Interviewer: What is the target, and where does the binder sit?

Designer: It is a DUF309 domain-containing protein from Uabimicrobium amorphum, possibly just one domain. A helical, 94-residue minibinder lies across two helical stretches and their adjoining loops. All structures and binding effects here are computed, not measured.

Interviewer: The target sequence is: MSNLPICSNMPRLIPERPFPPYRYVNGLNPHPIKDPRGHSYGSQEPMYSQEYLDPDNWQQNKDYLYGIDLYHHGYFWESHEAWEGLWNAYGRETIPGKFMQGLIQNAAAQIKLHKKQLSGVCSLSKKSWANLTVVSDCLQRNDRNNFMGISITELFSEMKRCYKPFWNGTPNFSNVVIPILRIHNP

The starting binder is: MDEFERLLEEARRKASDRREAKRIIDRLFDYARRRGLLRDYAKVYALEYELFGDRAAYEKARNYAESYKKATRMSEEEFRRLLDEIFERARRRR

In silico complex, binder last:
């Protein structure tokens, strides 16, 4: 049995959406979209309205919140996929785009951590940090700390706790607790 | 002309009234936040440099332009052109 570093006791944000039947790991399961046996084979790319994409309307963004549920329960590839549509819709040149990219890269770093791929853990976590720093800088100019319900300073603290041993060259791949994406409801 | 562009020009017209120009700049940053565009942040910081000679604002404007460059994967030539566009009025007065 895999000892995934997950937070399975986290309350679901979108409890009505069931999880996929398996957590995708390259080389261990069918590719969810490309393989006819995959749990998401034949799925269509979503289309989003501007109202749905509005970062201030994040509480109604079910794909965003479902991605958080997936992430907390160890569905790291699936959380990456749930957020990728949003990332594409926001665009790379936007603050929400930078935020989504940061979350996607953090989930990807956890995939590398599960595979014990030190170089990938370091690279992706640092890229995630850099993108979230842009978000943090924008928030600080407007005296804000939260973006789409997430405290950026709290997320940096969680990422530092998780990744600092890897950055410092003293990694322990056992019993790693993922960076928590805690939602703060207004 | 959209509200963001209108506010940019209003801040320029009010430059001799430093308190009012700074209030308009605060509104511009709120617009930049709501629209979420990296390029808009670069423009507003460049305006602060243009109006007040704020060297820290100059560095911030360049930093946001760099983030935009990376996000759009533009060439060094395109980036130089972007910087020229963003700092056009400050450059004419400097």
């Amino acid at each position: 049995m895999s000892n995934l570093p997950i937070c399975s006791n986290m309350p679901r944000l979108i409890p009505e959406r069931p999880f996929p039947p398996y957590r995708y790991v390259n080389g261990l399961n069918p590719h969810p979209i490309k393989d006819p046996r995959g749990h998401s084979y034949g799925s269509q790319e979503p289309m989003y309205s501007q109202e749905y994409l509005d970062p201030d309307n994040w509480q109604q963004n079910k794909d965003y919140l479902y991605g958080i549920d997936l992430y907390h329960h160890g569905y790291f590839w699936e959380s990456h996929e749930a957020w990728e549509g949003l990332w594409n819709a926001y665009g790379r040149e936007t603050i929400p785009g930078k935020f989504m990219q940061g979350l996607i890269q953090n989930a990807a770093a956890q995939i590398k951590l599960h595979k014990k791929q030190l170089s990938g853990v370091c690279s992706l976590s640092k890229k995630s940090w850099a993108n979230l720093t842009v978000v943090s800088d924008c928030l600080q100019r407007n005296d804000r700390n939260n973006f789409m319900g997430i405290s950026i300073t709290e997320l940096f603290s969680e990422m530092k706790r998780c990744y600092k041993p890897f950055w410092n060259g003293t990694p322990n791949f056992s019993n790693v607790v993922i960076p928590i994406l805690r939602i703060h409801n207004p | 002309m959209d509200e963001f562009e209108r506010l940019l020009e209003e801040a320029r017209r009010k430059a001799s009234d430093r308190r009012e120009a700074k209030r308009i700049i605060d509104r511009l940053f709120d617009y930049a936040r709501r629209r979420g565009l990296l390029r808009d942040y670069a423009k507003v910081y460049a305006l602060e440099y243009e109006l007040f000679g704020d060297r820290a604002a100059y560095e911030k404007a360049r930093n946001y332009a760099e983030s935009y460059k990376k996000a759009t994967r533009m060439s060094e030539e395109e980036f130089r052109r972007l910087l020229d566009e963003i700092f056009e009025r400050a450059r004419r007065r400097r």

Every change is to the binder. The first step is arginine 33 to phenylalanine. The arginine forms a salt bridge with the target's Asp56 and lies against Asn142 and Arg144. Worth it?

Designer: Probably, yes. A gain in binding is predicted, making this the running best. Phe33 nestles against the target's Leu139, Asn142, Arg144 and Phe147. Covering hydrophobic surface and removing a positive charge beside Arg144 likely outweigh the lost salt bridge.

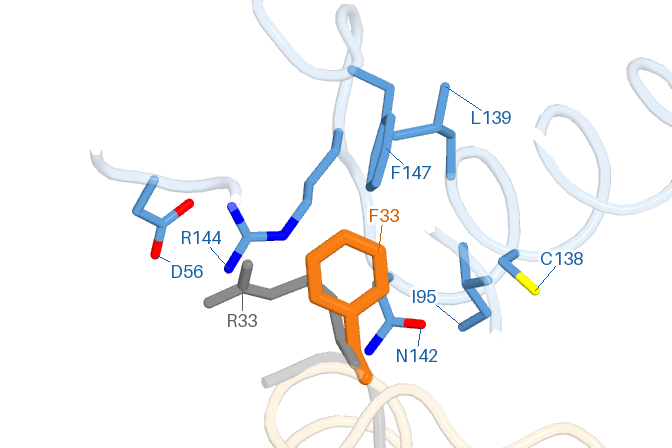
Arginine 33 to phenylalanine near Leu139, Arg144 and Phe147, with the old side chain gray, the new one orange and target residues blue. Each close-up shows one of several predicted models, with close polar atoms joined by dashes; the description keeps to bonds found in a majority of the models.

Interviewer: Does isoleucine 25 to tyrosine, with phenylalanine 33 to leucine, improve affinity? Ile25 grazes the target's Arg141, and Phe33 covers that patch.

Designer: No, predicted affinity drops sharply, and no reliable binding arrangement emerges. Leucine may cover too little, or tyrosine may crowd its neighbours.

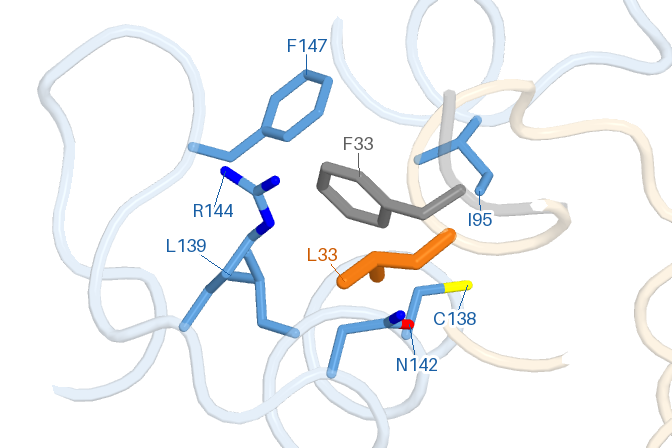
Phenylalanine 33 to leucine, overlaid on the earlier pose near the target's Leu139 and Phe147.

Interviewer: How does asparagine 63 to tyrosine, with isoleucine 86 to leucine, stack up against the running best? Neither old residue has a lasting target contact.

Designer: Ahead of it in the predictions, so both carry forward. Tyr63 rests against the target's Asp137, as the binder's Tyr64 now does, while Leu86 stays off the interface. The ring's added coverage is the likelier cause, though it isn't isolated.

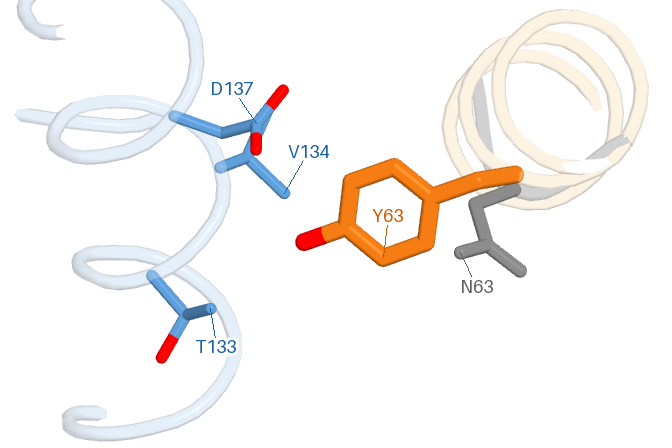
Asparagine 63 to tyrosine beside the target's Thr133, Val134 and Asp137.

Interviewer: Any binding penalty from phenylalanine 29 to tyrosine, phenylalanine 33 to arginine and alanine 71 to aspartate? On the target, Phe29 touches Arg141, Phe33 the Leu139 patch and Ala71 Arg92.

Designer: Yes, a large predicted penalty, with no dependable pose. Arg33 undoes the earlier gain, but the starting binder docks with it, so the other changes may contribute. Asp71, for instance, could repel the target's Glu93.

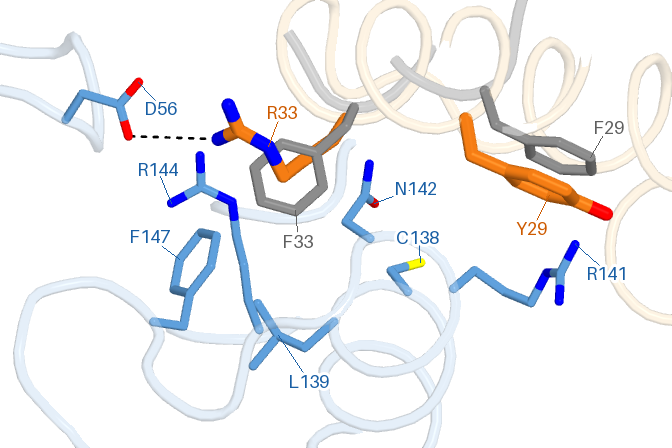
Phenylalanine 33 to arginine and phenylalanine 29 to tyrosine near the target's Leu139, Arg141 and Arg144.

Interviewer: What affinity change is expected from leucine 38 to proline, tyrosine 63 to isoleucine and lysine 69 to proline? Leu38 touches the target's Glu93 and Lys98 and shares a backbone hydrogen bond with Glu93. Tyr63 covers Asp137, and Lys69 has no regular partner.

Designer: A large predicted decrease, leaving the placement uncertain. Proline lacks the backbone amide hydrogen, so these prolines may disrupt two binder helices and the link to Glu93.

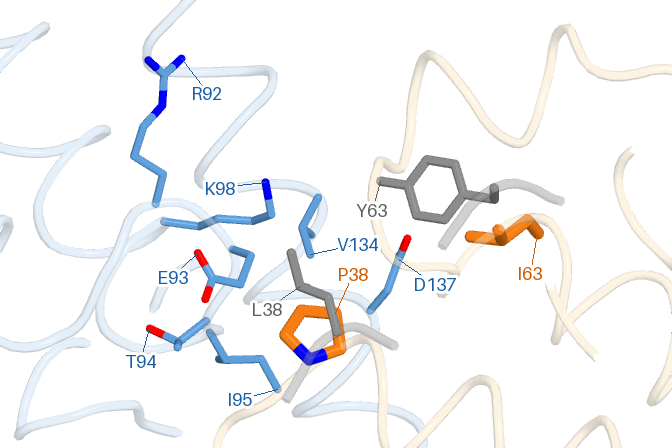
Leucine 38 to proline and tyrosine 63 to isoleucine near the target's Glu93, Lys98 and Asp137.

Interviewer: Where does glutamate 66 to lysine stand relative to the running best? The glutamate doesn't consistently reach the target.

Designer: Level with it in predicted binding, so it isn't kept. Lys66 also stays clear, which probably explains why reversing the charge matters little. The binder's Asp30 gains a hydrogen bond to the target's Asn142, without evident benefit.

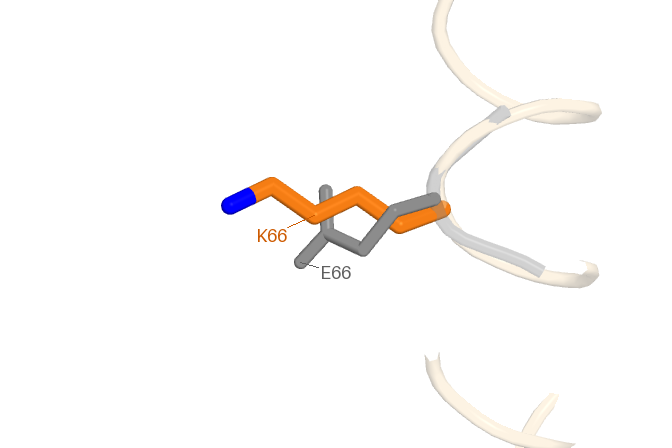
Glutamate 66 to lysine, with no target residue close enough to draw.

Interviewer: I'm thinking about isoleucine 24 to valine and arginine 34 to lysine, both without stable target contacts. Worth it?

Designer: Not for binding; no change is expected, and neither is kept. Both are conservative swaps that stay off the interface. Asp30's hydrogen bond appears again.

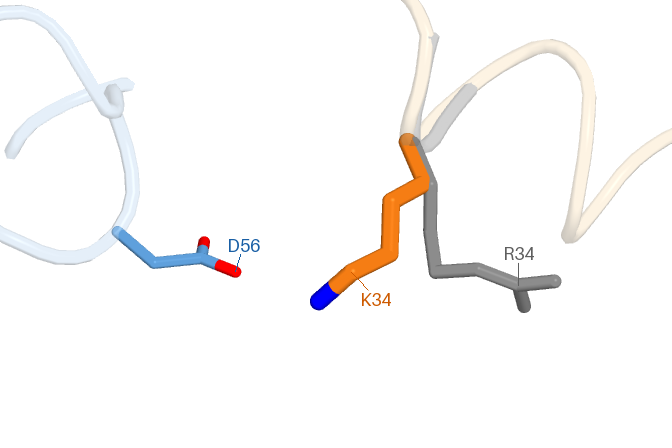
Arginine 34 to lysine, with the target's Asp56 nearby.

Interviewer: Does phenylalanine 33 to arginine, with tyrosine 63 to glutamate, improve affinity? Those rings cover the target's Leu139 patch and Asp137, respectively.

Designer: No, modelled affinity falls steeply, with no trustworthy pose. Each new charge would sit near a like one, Arg33 by the target's Arg144 and Glu63 by Asp137, so repulsion may compound the lost packing.

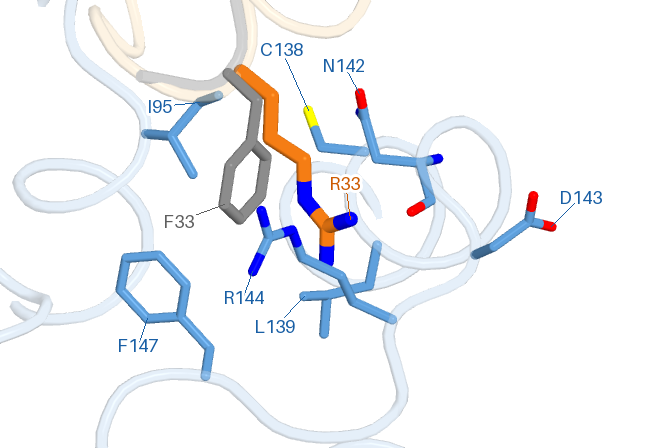
Phenylalanine 33 to arginine, overlaid on the earlier pose near the target's Leu139, Arg144 and Phe147.

Interviewer: How do arginine 34 to lysine, tyrosine 64 to phenylalanine and serine 67 to valine compare with the running best? Arg34 has no steady partner. Tyr64 touches and hydrogen-bonds to the target's Asp137 and Cys138, and Ser67 skims Lys98 and Val134.

Designer: They are predicted to come out ahead, and all carry forward. Phe64 keeps the packing without the hydrogen bonds, Val67 meets the target's Val134, and Lys34 remains unengaged. Elsewhere, the binder's Leu38 reaches Val134, Phe33 reaches Ile95 and Asp30 bonds to Asn142, while Lys60 loses its salt bridge to Asp137. A more continuous hydrophobic face plausibly explains the gain, though no single change can claim it.

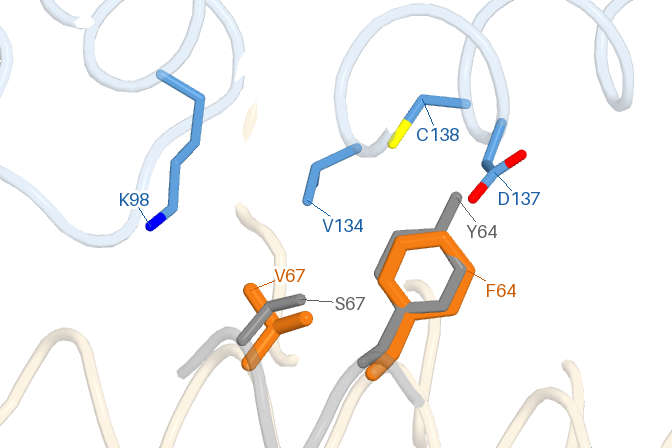
Tyrosine 64 to phenylalanine and serine 67 to valine beside the target's Val134, Asp137 and Cys138.

Interviewer: Any penalty from aspartate 26 to serine, phenylalanine 29 to tyrosine and leucine 38 to aspartate? Asp26 forms a salt bridge with the target's Arg141. Phe29 leans on Arg141 and bonds to Asn142 through its backbone. Leu38 sits among Glu93, Thr94, Lys98 and Val134.

Designer: Yes, a heavy one is predicted. The binder shifts, all three positions disengage, and its Phe33 and Tyr41 leave the target's Ile95. Losing the salt bridge and putting a negative charge beside Glu93 could both be responsible.

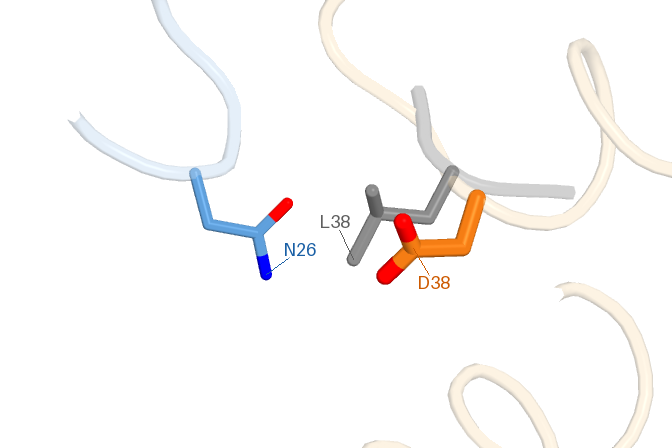
Leucine 38 to aspartate, with the old binder overlaid on the new pose and the target's Asn26 drawn.

Interviewer: What is expected from aspartate 30 to glutamate, leucine 38 to isoleucine and phenylalanine 64 to isoleucine? Asp30 bonds to the target's Asn142, Leu38 grips the Glu93 loop, and Phe64 spans Asp137 and Cys138.

Designer: A decrease in predicted affinity. Glu30 only brushes Asn142, Ile38 trades Val134 for Ile95, Ile64 retains just Cys138, and the binder's Phe33 loses Ile95. Shape seems to matter even when the chemistry is similar.

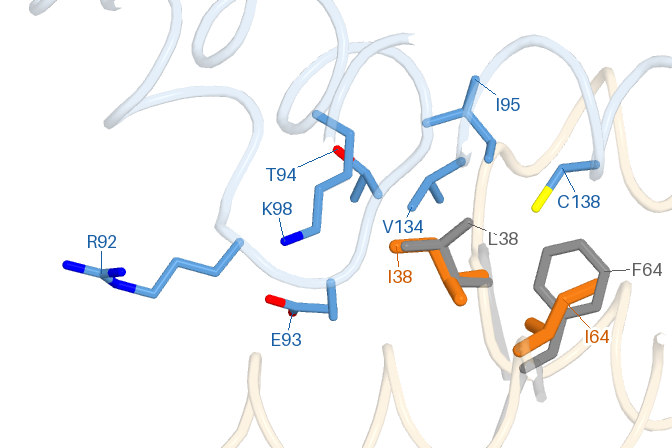
Leucine 38 to isoleucine and phenylalanine 64 to isoleucine near the target's Ile95, Val134 and Cys138.

Interviewer: Where do leucine 38 to phenylalanine, tyrosine 45 to arginine and alanine 71 to valine stand? On the target, Leu38 holds the Glu93 loop, Tyr45 rests on Arg141, and Ala71 meets Arg92 and Glu93.

Designer: Far behind the running best in the predictions, with no convincing placement. Arg45 may repel Arg141, and the extra bulk at 38 and 71 may crowd the loop.

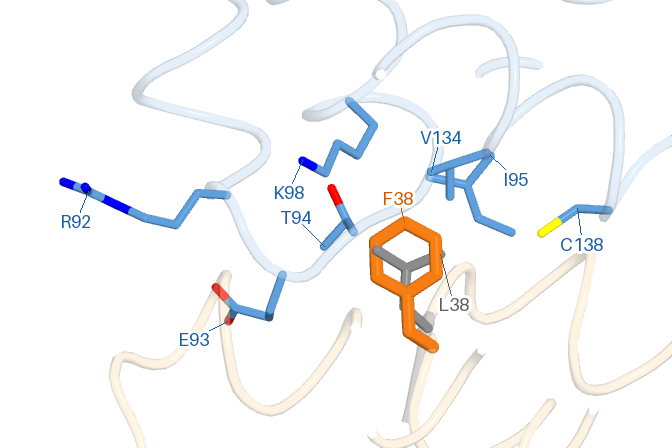
Leucine 38 to phenylalanine near the target's Glu93, Ile95 and Lys98.

Interviewer: Is it worth trying phenylalanine 29 to glutamine, phenylalanine 33 to threonine and valine 67 to methionine? They cover the target's Arg141, Leu139 patch and Val134, respectively.

Designer: Probably not; binding is predicted to fall greatly, and the pose is unresolved. Replacing two rings with polar side chains likely strips away packing. Methionine's share is unclear.

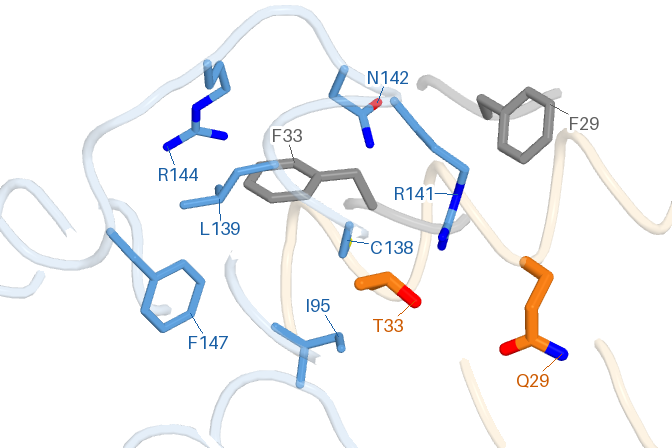
Phenylalanine 33 to threonine and phenylalanine 29 to glutamine near the target's Leu139, Arg141 and Phe147.

Interviewer: Do leucine 38 to phenylalanine, tyrosine 63 to lysine and alanine 71 to glycine improve affinity? Leu38 and Ala71 contact the target's Glu93 loop, and Tyr63 touches and hydrogen-bonds to Asp137.

Designer: No, predicted affinity is steady, so they aren't kept. Phe38 retains the backbone bond and adds the target's Ile95 and Cys138. Lys63 forms a salt bridge with Asp137, while Gly71 hardly reaches the loop. So Phe38 can fit, perhaps helped by glycine making room, and gains and losses may cancel.

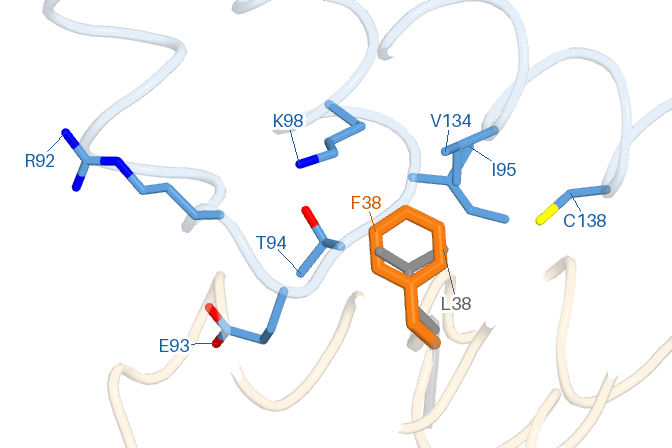
Leucine 38 to phenylalanine among the target's Glu93, Ile95, Val134 and Cys138.

Interviewer: How does alanine 71 to leucine alone stack up? The alanine sits against the target's Arg92 and Glu93.

Designer: Far behind the running best in computed binding. Leu71 gains a backbone hydrogen bond to Arg92 and touches Lys98, but loses Glu93. The target's Ile95 now meets Leu38 instead of Phe33. These contacts don't explain so large a drop, though bulk may disturb the fit.

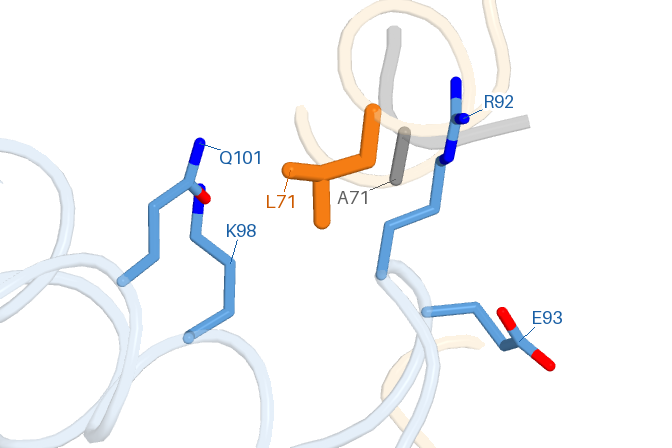
Alanine 71 to leucine near the target's Arg92, Glu93 and Lys98.

Interviewer: Which design is best overall?

Designer: The one from step nine, with Phe33, Lys34, Tyr63, Phe64, Val67 and Leu86. It is predicted to bind far better than the start, through a confidently modelled interface.

Its sequence is: MDEFERLLEEARRKASDRREAKRIIDRLFDYAFKRGLLRDYAKVYALEYELFGDRAAYEKARYFAEVYKKATRMSEEEFRRLLDELFERARRRR

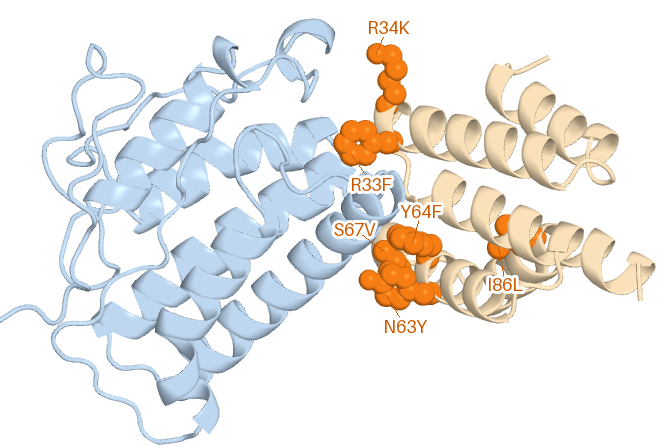
The final complex, with the target pale blue, the binder pale orange and side chains that differ from the start as orange spheres.

Interviewer: What does this target want from a binder?

Designer: The predictions favor hydrophobic packing edged with polar contacts. Binder position 33 suits an aromatic ring over the target's Leu139 and Phe147. Phe64 and Val67 cover Cys138 and Val134, while position 63 meets Asp137 with tyrosine, or possibly lysine. Position 38 suits leucine, or phenylalanine in some combinations.

The best model also surrounds the target's Arg141 with Asp26, Phe29 and Tyr45, and engages Asn142 through Asp30 and Tyr41. Backbone bonds from Gly36 and Leu38 hold the target's Ile95 and Glu93. These roles aren't tested individually.

The clearest predicted hazard is bulk at binder position 71. The combined changes also argue against prolines in helices, polar replacements for the rings at 29 and 33, and like charges facing the target's Glu93, Asp137, Arg141 or Arg144.